Substitutions in a helical minibinder directed at Cmr5

The starting design is a 70-residue minibinder of four helices, modelled against Cmr5, a protein associated with the type III-B CRISPR RAMP module. It lays its second helix across a helical face of the target, with the other helices making contacts on either side.

Target sequence: MAKKHKPAGPPKYRKDAPATQPPAAVSVSRDLPPSPSAREEPRDRGTPEQQRARFALDRIKALAEEWRNDLKTQKEFNSHASAMPFMIRANGLGQTAAFYRRKGTDHVYYRLYALLGDWLAQAERPFDGKPDLLAAITQSEQDAYLAAQIESLLFLDWVKKLASAFLAREDEADEGGVAS

Starting binder sequence: DDLEDRVKEELKELLRENGLSEGYVEIAYYALYLIAQAAGDPSDEALFEAVEDPEVQRRILEAVREAAAQ

A model of the two together, with the target as the first chain:
């Protein structure tokens, strides 16, 4: 597609917002109280990484089955799962959640939004019992919000890897890390 | 949405012209969205206009290059 020629426009966009480079905060070990709705002891269900991986795997396999005849949606979800961790590191959990909610509940954006919201609402997670991600974010105190942001990055690392393993991908590039 | 698809096609072209994978299109689109939101108008029409602004393009590419370095 040819580049359009355009007269000099107003300098509406001169502000230089840095992309961002927040250092990953320390991994949050676990300081959250158990959820009142939890029935099983967290230790009996594996390590935190095993719990993240198991939850993500179950959901990704369900999506792969739901979309078994819809490769376009599989590729779209995969692309967003790859992009979302960077968006959170660059601009925070709140801005990223709002972006993925803006298309309503009948869109692939919402499927990723809801997956993350569901995880953060699990027993002993930062938004325990509050599965609507934006509602939980806007109601949270700063320490719960920061814990949720760290937890999101840990969980989405599994979502990204498992989506790449189980869902169709774009075949365009050998980017290392953030392909498709 | 027709305008969103057209914006993403322009972003893919911008990425290609700069030696970057089209797989970054969602990060590029998000960067464009944030630039427009900060300017007060994240509408599809504003995004379509903004994607052609060279300073906006520079900022989009900066965000994509940072993502690619991760």
């Amino acid at each position: 597609m040819a580049k359009k020629h355009k007269p000099a426009g107003p300098p509406k966009y001169r502000k230089d917002a840095p992309a961002t480079q927040p250092p990953a905060a320390v991994s949050v070990s676990r300081d959250l109280p158990p959820s009142p709705s939890a029935r099983e002891e967290p230790r009996d269900r594996g390590t935190p990484e095993q719990q993240r991986a198991r939850f993500a795997l179950d959901r990704i396999k369900a999506l792969a089955e739901e979309w078994r005849n819809d490769l376009k949606t599989q590729k779209e979800f995969n692309s967003h799962a790859s992009a979302m961790p960077f968006m959170i590191r660059a601009n925070g959990l709140g801005q990223t959640a709002a972006f993925y909610r803006r298309k309503g509940t009948d869109h692939v954006y919402y499927r990723l939004y809801a997956l993350l919201g569901d995880w953060l609402a699990q027993a002993e997670r930062p938004f325990d019992g509050k599965p609507d991600l934006l509602a939980a974010i806007t109601q949270s105190e700063q320490d719960a919000y920061l814990a949720a942001q760290i937890e999101s990055l840990l969980f989405l690392d599994w979502v990204k890897k498992l989506a790449s393993a189980f869902l169709a991908r774009e075949d365009e590039a050998d980017e290392g890390g953030v392909a498709s | 949405d027709d305008l969103e698809d057209r914006v993403k096609e322009e972003l893919k072209e911008l990425l290609r012209e700069n030696g970057l994978s089209e797989g970054y299109v969602e990060i590029a689109y998000y960067a464009l969205y944030l630039i427009a939101q900060a300017a007060g108008d994240p509408s599809d029409e504003a995004l379509f206009e903004a994607v052609e602004d060279p300073e906006v393009q520079r900022r989009i590419l900066e965000a994509v290059r940072e993502a690619a370095a991760q």

From helix 2, binder Glu26 rests against target His80, Ile27 against Ala83 and Phe86, and Tyr29, Tyr30 and Tyr33 around Phe99. Binder helix 4 also meets target Phe86, while Glu4 in helix 1 pairs with target Lys103. All structures here are computed rather than measured, and each change in binding reflects how a predictive model rates the mutant's interface. Every mutant is built on, and compared with, the best design so far, called the parent sequence.

The first mutant changes glutamate 13 to glutamine, leucine 34 to tyrosine, glutamate 55 to leucine and alanine 67 to glutamate. Predicted affinity decreases, and the binder can no longer be placed reliably. In the parent sequence Ala67 lies against target Phe86, Leu34 grazes Asn91 and Gln95, Glu55 grazes Tyr13, and Glu13 has no consistent partner. A charge beside Phe86 or a bulky ring at position 34 could be at fault, but the effects cannot be separated.

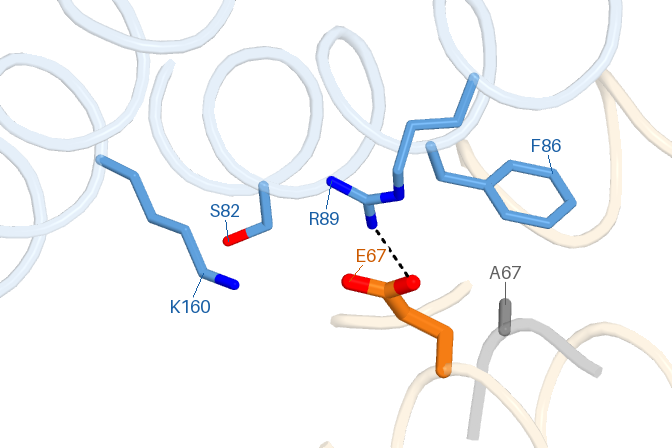
Alanine 67 to glutamate near target Phe86 and Arg89, with the old side chain in gray, the new one in orange and target residues in blue. These views use one predicted model apiece and draw its polar contacts as dashes; the description keeps to bonds found in a majority of the models.

Changing alanine 63 to methionine, in helix 4, increases predicted affinity greatly. The alanine scarcely reaches target Phe86, whereas methionine settles against the ring, and the backbone of binder Pro42 gains a hydrogen bond to target Arg102. The longer, flexible side chain probably covers aromatic surface that alanine leaves exposed. Met63 is carried forward.

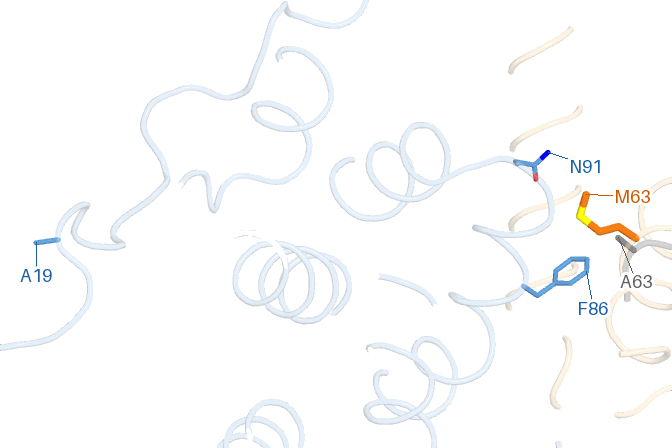
Alanine 63 to methionine, with target Phe86 and Asn91.

Substitution of glutamate 26 to proline is predicted to be strongly beneficial. Proline keeps the contacts with target Ser79 and His80 and adds Ala83. The binder shifts, its Lys8 now engaging target Glu76 and Tyr109 and its Glu4 reaching His107. A compact, rigid ring early in helix 2 may seat this end of the helix more closely. Pro26 joins Met63 in the parent sequence.

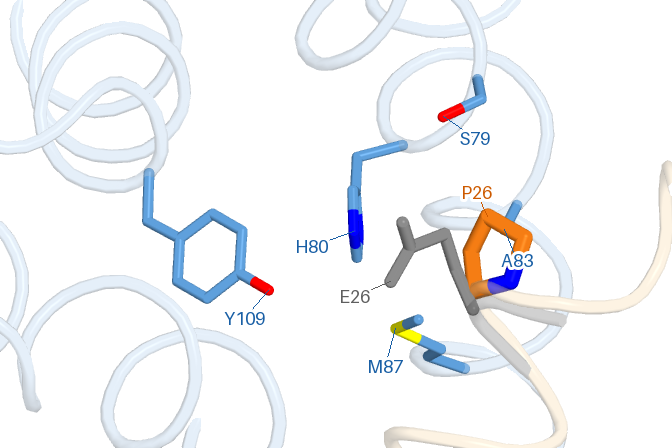
Glutamate 26 to proline, with target Ser79, His80 and Ala83.

Tyrosine 30 to phenylalanine, also in helix 2, is predicted to be neutral. Removing the hydroxyl costs a hydrogen bond to target Asn91, but the ring stays against Met87, Asn91 and Phe99 and also meets Gln95 and Thr96. As the binder moves, its Leu34 closes on Asn91 and its Lys8 loses the bond to Tyr109. Gains and losses appear to cancel, and Tyr30 stays.

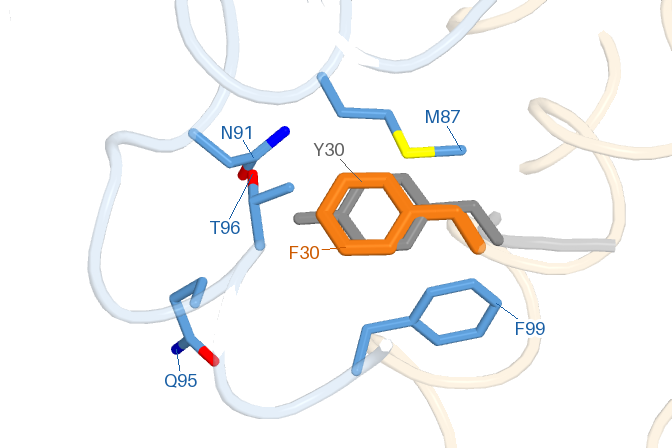
Tyrosine 30 to phenylalanine among target Met87, Asn91, Gln95, Thr96 and Phe99.

With aspartate 44 to glutamate, in helix 3, predicted affinity decreases. Either acid forms salt bridges with target Arg102 and Lys103, so the local contacts do not explain the result. The cost may lie farther away, since helix 1 loses its hydrogen bonds to target His107 and Tyr109, although helix 2 gains contact with Lys12 and Tyr13. The substitution is set aside.

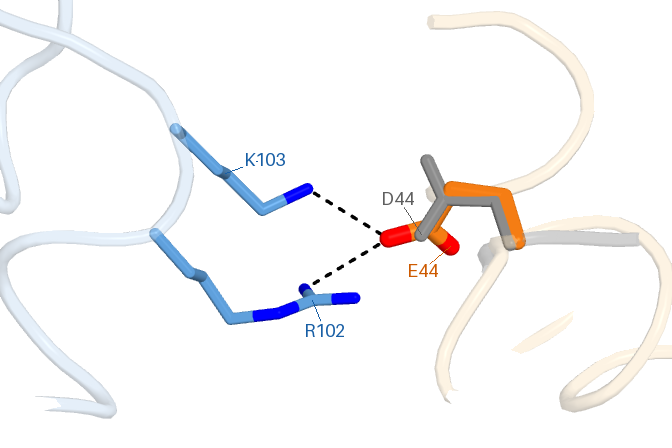
Aspartate 44 to glutamate beside target Arg102 and Lys103, with the old binder laid onto the new pose.

The mutant carrying alanine 67 to glutamine is predicted to bind more weakly. Both residues touch target Phe86, and no change of partner accounts for the difference. A long polar side chain may fit less comfortably than a methyl group where helix 4 meets the ring. The parent sequence keeps Ala67.

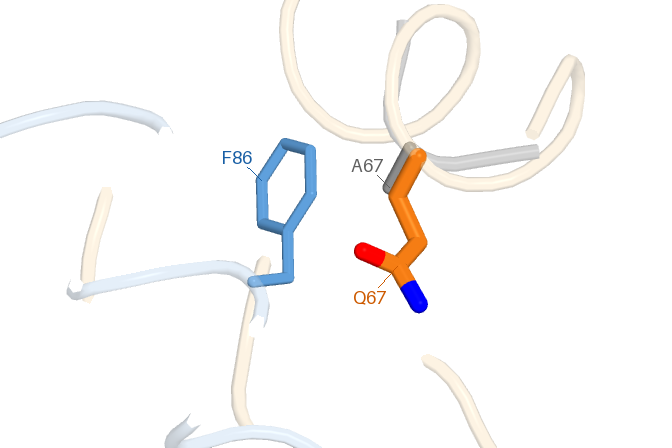
Alanine 67 to glutamine beside target Phe86.

The next mutant combines aspartate 1 to tyrosine, glutamate 4 to methionine, lysine 8 to arginine and proline 42 to isoleucine. Predicted affinity decreases sharply. Methionine still touches target Lys103 but cannot reproduce the salt bridge, and the hydrogen bonds to His107 and Tyr109 disappear. Arg8 keeps the pairing with target Glu76 but loses the bonds to His80 and Tyr109. Position 1 remains free of steady contacts, and position 42 keeps its backbone bond to Arg102. The binder also shifts. Thinning the polar network of helix 1 is a plausible cause, though no one substitution can be blamed.

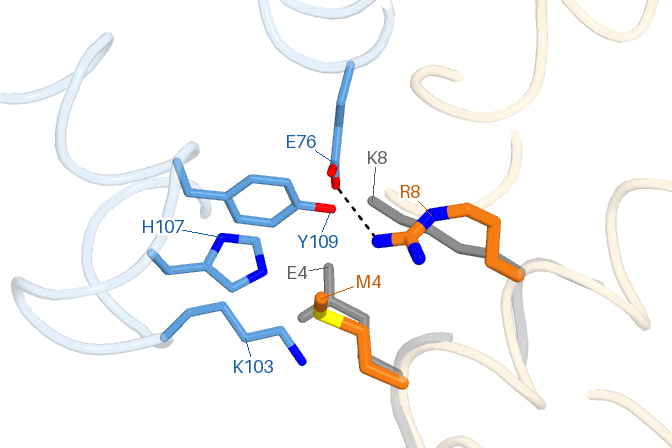
Glutamate 4 to methionine and lysine 8 to arginine near target Glu76, Lys103, His107 and Tyr109, with the old binder laid onto the new pose.

Methionine 63 to tyrosine leaves predicted affinity about the same. Tyrosine also covers target Phe86 and adds a hydrogen bond to Asn91, while binder Tyr30 loses its own bond to that residue. In the shifted pose the binder gains contact with target Tyr13, and its Glu4 releases His107. The site seems to accept different large side chains, and Met63 is retained.

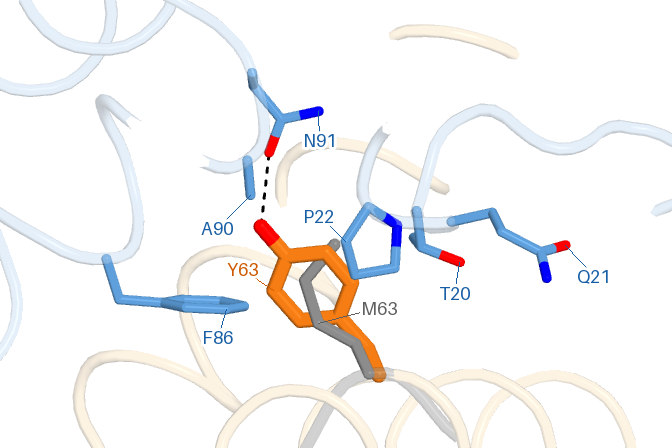
Methionine 63 to tyrosine near target Phe86, Ala90 and Asn91, with the old binder laid onto the new pose.

A neutral effect is predicted for isoleucine 27 to glutamate. The new residue lies against target Ala83 and Phe86, as isoleucine does, although the bond from binder Tyr30 to Asn91 is lost. The methylene groups of glutamate may supply enough nonpolar contact at this position. The parent sequence is unchanged.

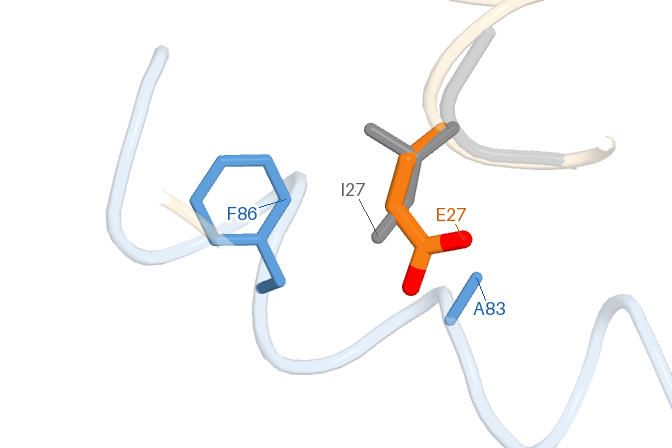
Isoleucine 27 to glutamate, with target Ala83 and Phe86.

Together, glutamate 4 to tryptophan, proline 26 to serine, methionine 63 to valine and glutamine 70 to proline are predicted to be strongly deleterious. No dependable binding geometry emerges, so the new contacts are unknown. The mutant removes the acid facing target Lys103 and the proline beside Ala83, and alters residues on Phe86 at positions 63 and 70. Disturbing several parts of the interface at once probably explains the size of the loss.

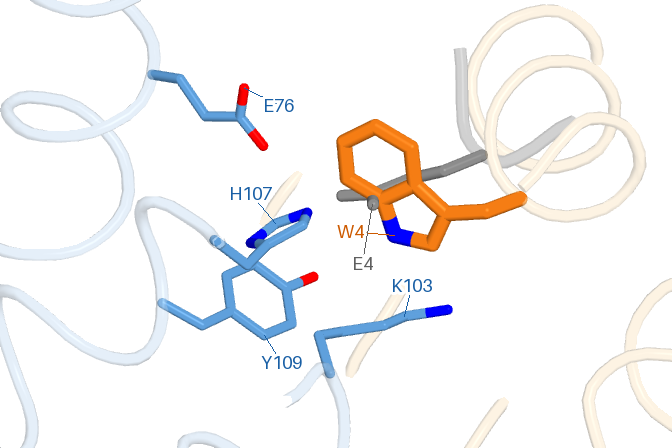
Glutamate 4 to tryptophan near target Glu76, Lys103, His107 and Tyr109.

Shortening glutamate 4 to aspartate has no clear effect on predicted affinity. The salt bridge to target Lys103 survives, and the acid no longer sits close to the like-charged Glu76. Its bonds to His107 and Tyr109 are lost, as are the Tyr109 contacts of binder Lys8 and Tyr29. This suggests that the charge pair matters more than those bonds, and cautions against blaming them alone for earlier losses. Glu4 remains.

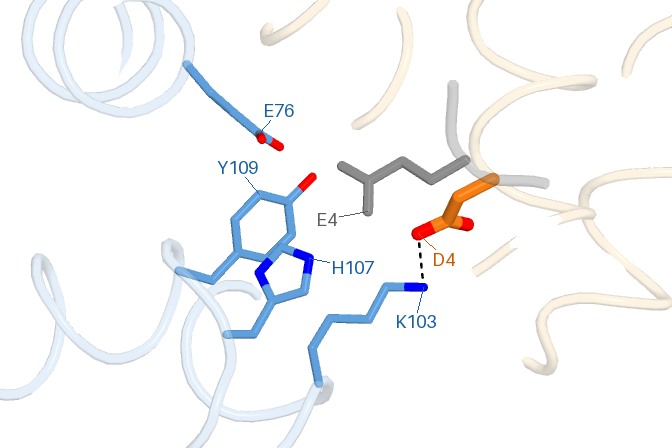
Glutamate 4 to aspartate, with target Glu76, Lys103, His107 and Tyr109.

Proline 26 to serine on its own is predicted to be deleterious. Serine forms hydrogen bonds to target Ser79 and His80 but does not reach Ala83. Binder Tyr29 also leaves Tyr109, and the Pro42 backbone releases Arg102. The new polar bonds apparently cannot make up for the fit of the proline ring, which is kept.

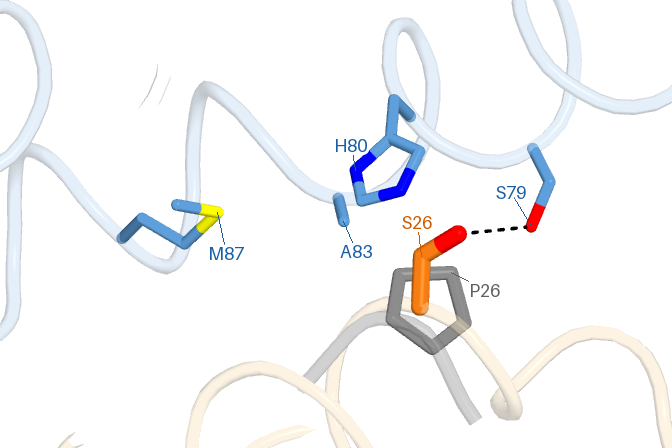
Proline 26 to serine, with target Ser79, His80 and Ala83.

A large decrease in predicted affinity follows when proline 26 to isoleucine is combined with tyrosine 33 to valine, glutamine 37 to leucine and glutamine 70 to arginine. Isoleucine touches the same target residues as proline, though it lacks the backbone constraint. Val33 keeps Phe99 but loses Arg102, and Leu37 cannot hydrogen bond to Gln95. Arg70 leaves Phe86 and brings a positive charge near target Arg89. Binder contacts with Arg102, His107 and Tyr109 also lapse elsewhere. Any of these changes could contribute, and none is adopted.

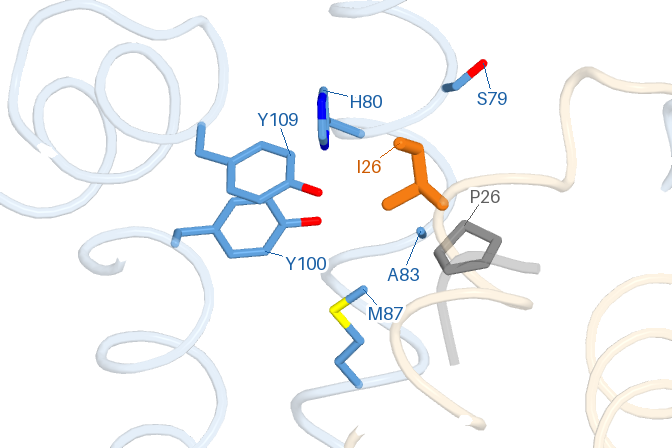
Proline 26 to isoleucine, with target Ser79, His80, Ala83 and Met87.

Another mutant brings together tyrosine 30 to phenylalanine, tyrosine 33 to tryptophan, aspartate 44 to glutamate and methionine 63 to lysine. Predicted affinity increases. Phe30 again spreads onto target Gln95 and Thr96, and the larger ring of Trp33 adds Ala98 to Phe99 and Arg102. Lys63 lies against Phe86 and hydrogen bonds to Asn91, the partner given up at position 30. Glu44 pairs only with Lys103, while binder Glu4 takes up Arg102, moving away from Glu76 and His107. Alone, Phe30 is predicted to be neutral and Glu44 deleterious, so the gain may come from Trp33, Lys63 or the combination. All four enter the parent sequence.

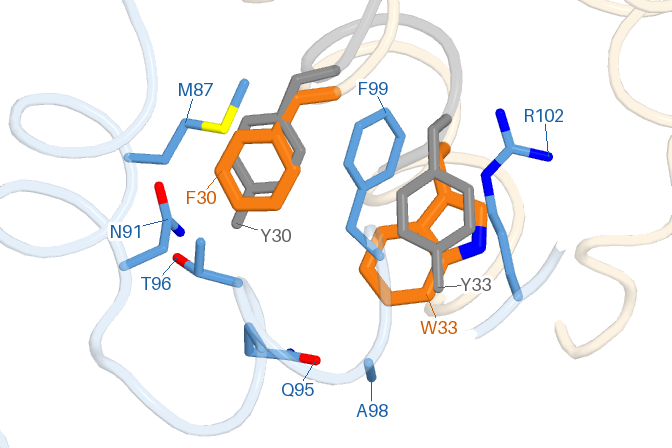
Tyrosine 30 to phenylalanine and tyrosine 33 to tryptophan, with target Met87, Asn91, Ala98, Phe99 and Arg102.

On this background, serine 21 to proline, tyrosine 29 to phenylalanine, phenylalanine 30 to histidine and glutamine 37 to lysine are jointly predicted to be deleterious. Position 21, in a loop, has no lasting target contact either way, Phe29 stays on target Phe99, and Lys37 still bonds to Gln95. The smaller, more polar His30 gains a hydrogen bond to Asn91 but withdraws from Gln95 and Thr96. The binder shifts, and its Lys63 loses Asn91. Poorer filling around position 30 is a reasonable but untested explanation, and the parent sequence stands.

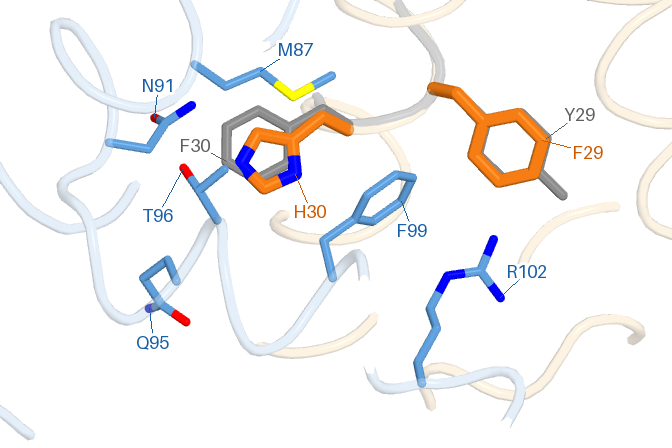
Phenylalanine 30 to histidine and tyrosine 29 to phenylalanine near target Met87, Asn91, Gln95, Thr96 and Phe99, with the old binder laid onto the new pose.

The best design overall therefore differs from the start by Pro26, Phe30, Trp33, Glu44 and Lys63. Its interface is modelled with confidence, and its predicted affinity is far higher than that of the starting design.

Final binder sequence: DDLEDRVKEELKELLRENGLSEGYVPIAYFALWLIAQAAGDPSEEALFEAVEDPEVQRRILEKVREAAAQ

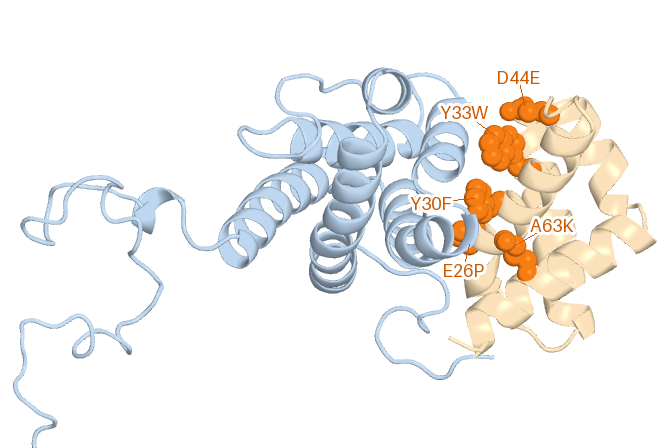
The final complex, with the target in pale blue, the binder in pale orange and side chains that differ from the start as orange spheres.

The predictions favor a binder that covers target Phe86 and Phe99 and fits closely beside Ala83. The clearest individual gains come from proline at binder position 26 and from replacing alanine at 63 with a side chain long enough to lie on Phe86. Methionine and tyrosine serve about equally there, and lysine belongs to the best combination. Around Phe99, the favored designs keep large aromatic rings at positions 29, 30 and 33, with a hydrogen-bonding residue at 37 for Gln95. They also keep acids at 4 and 44 facing Arg102 and Lys103, and lysine at 8 facing Glu76. Position 27 tolerates isoleucine or glutamate, whereas 67 does better with alanine than glutamine.

The predictions argue against serine or glutamate at 26 and against lengthening the acid at 44 on its own. Less certainly, because these changes appear only in combinations, they disfavor removing the charge at 4, shrinking the side chains at 30, 33 or 63, and placing a positive charge near target Arg89. An added hydrogen bond is no guarantee of a predicted gain on this surface.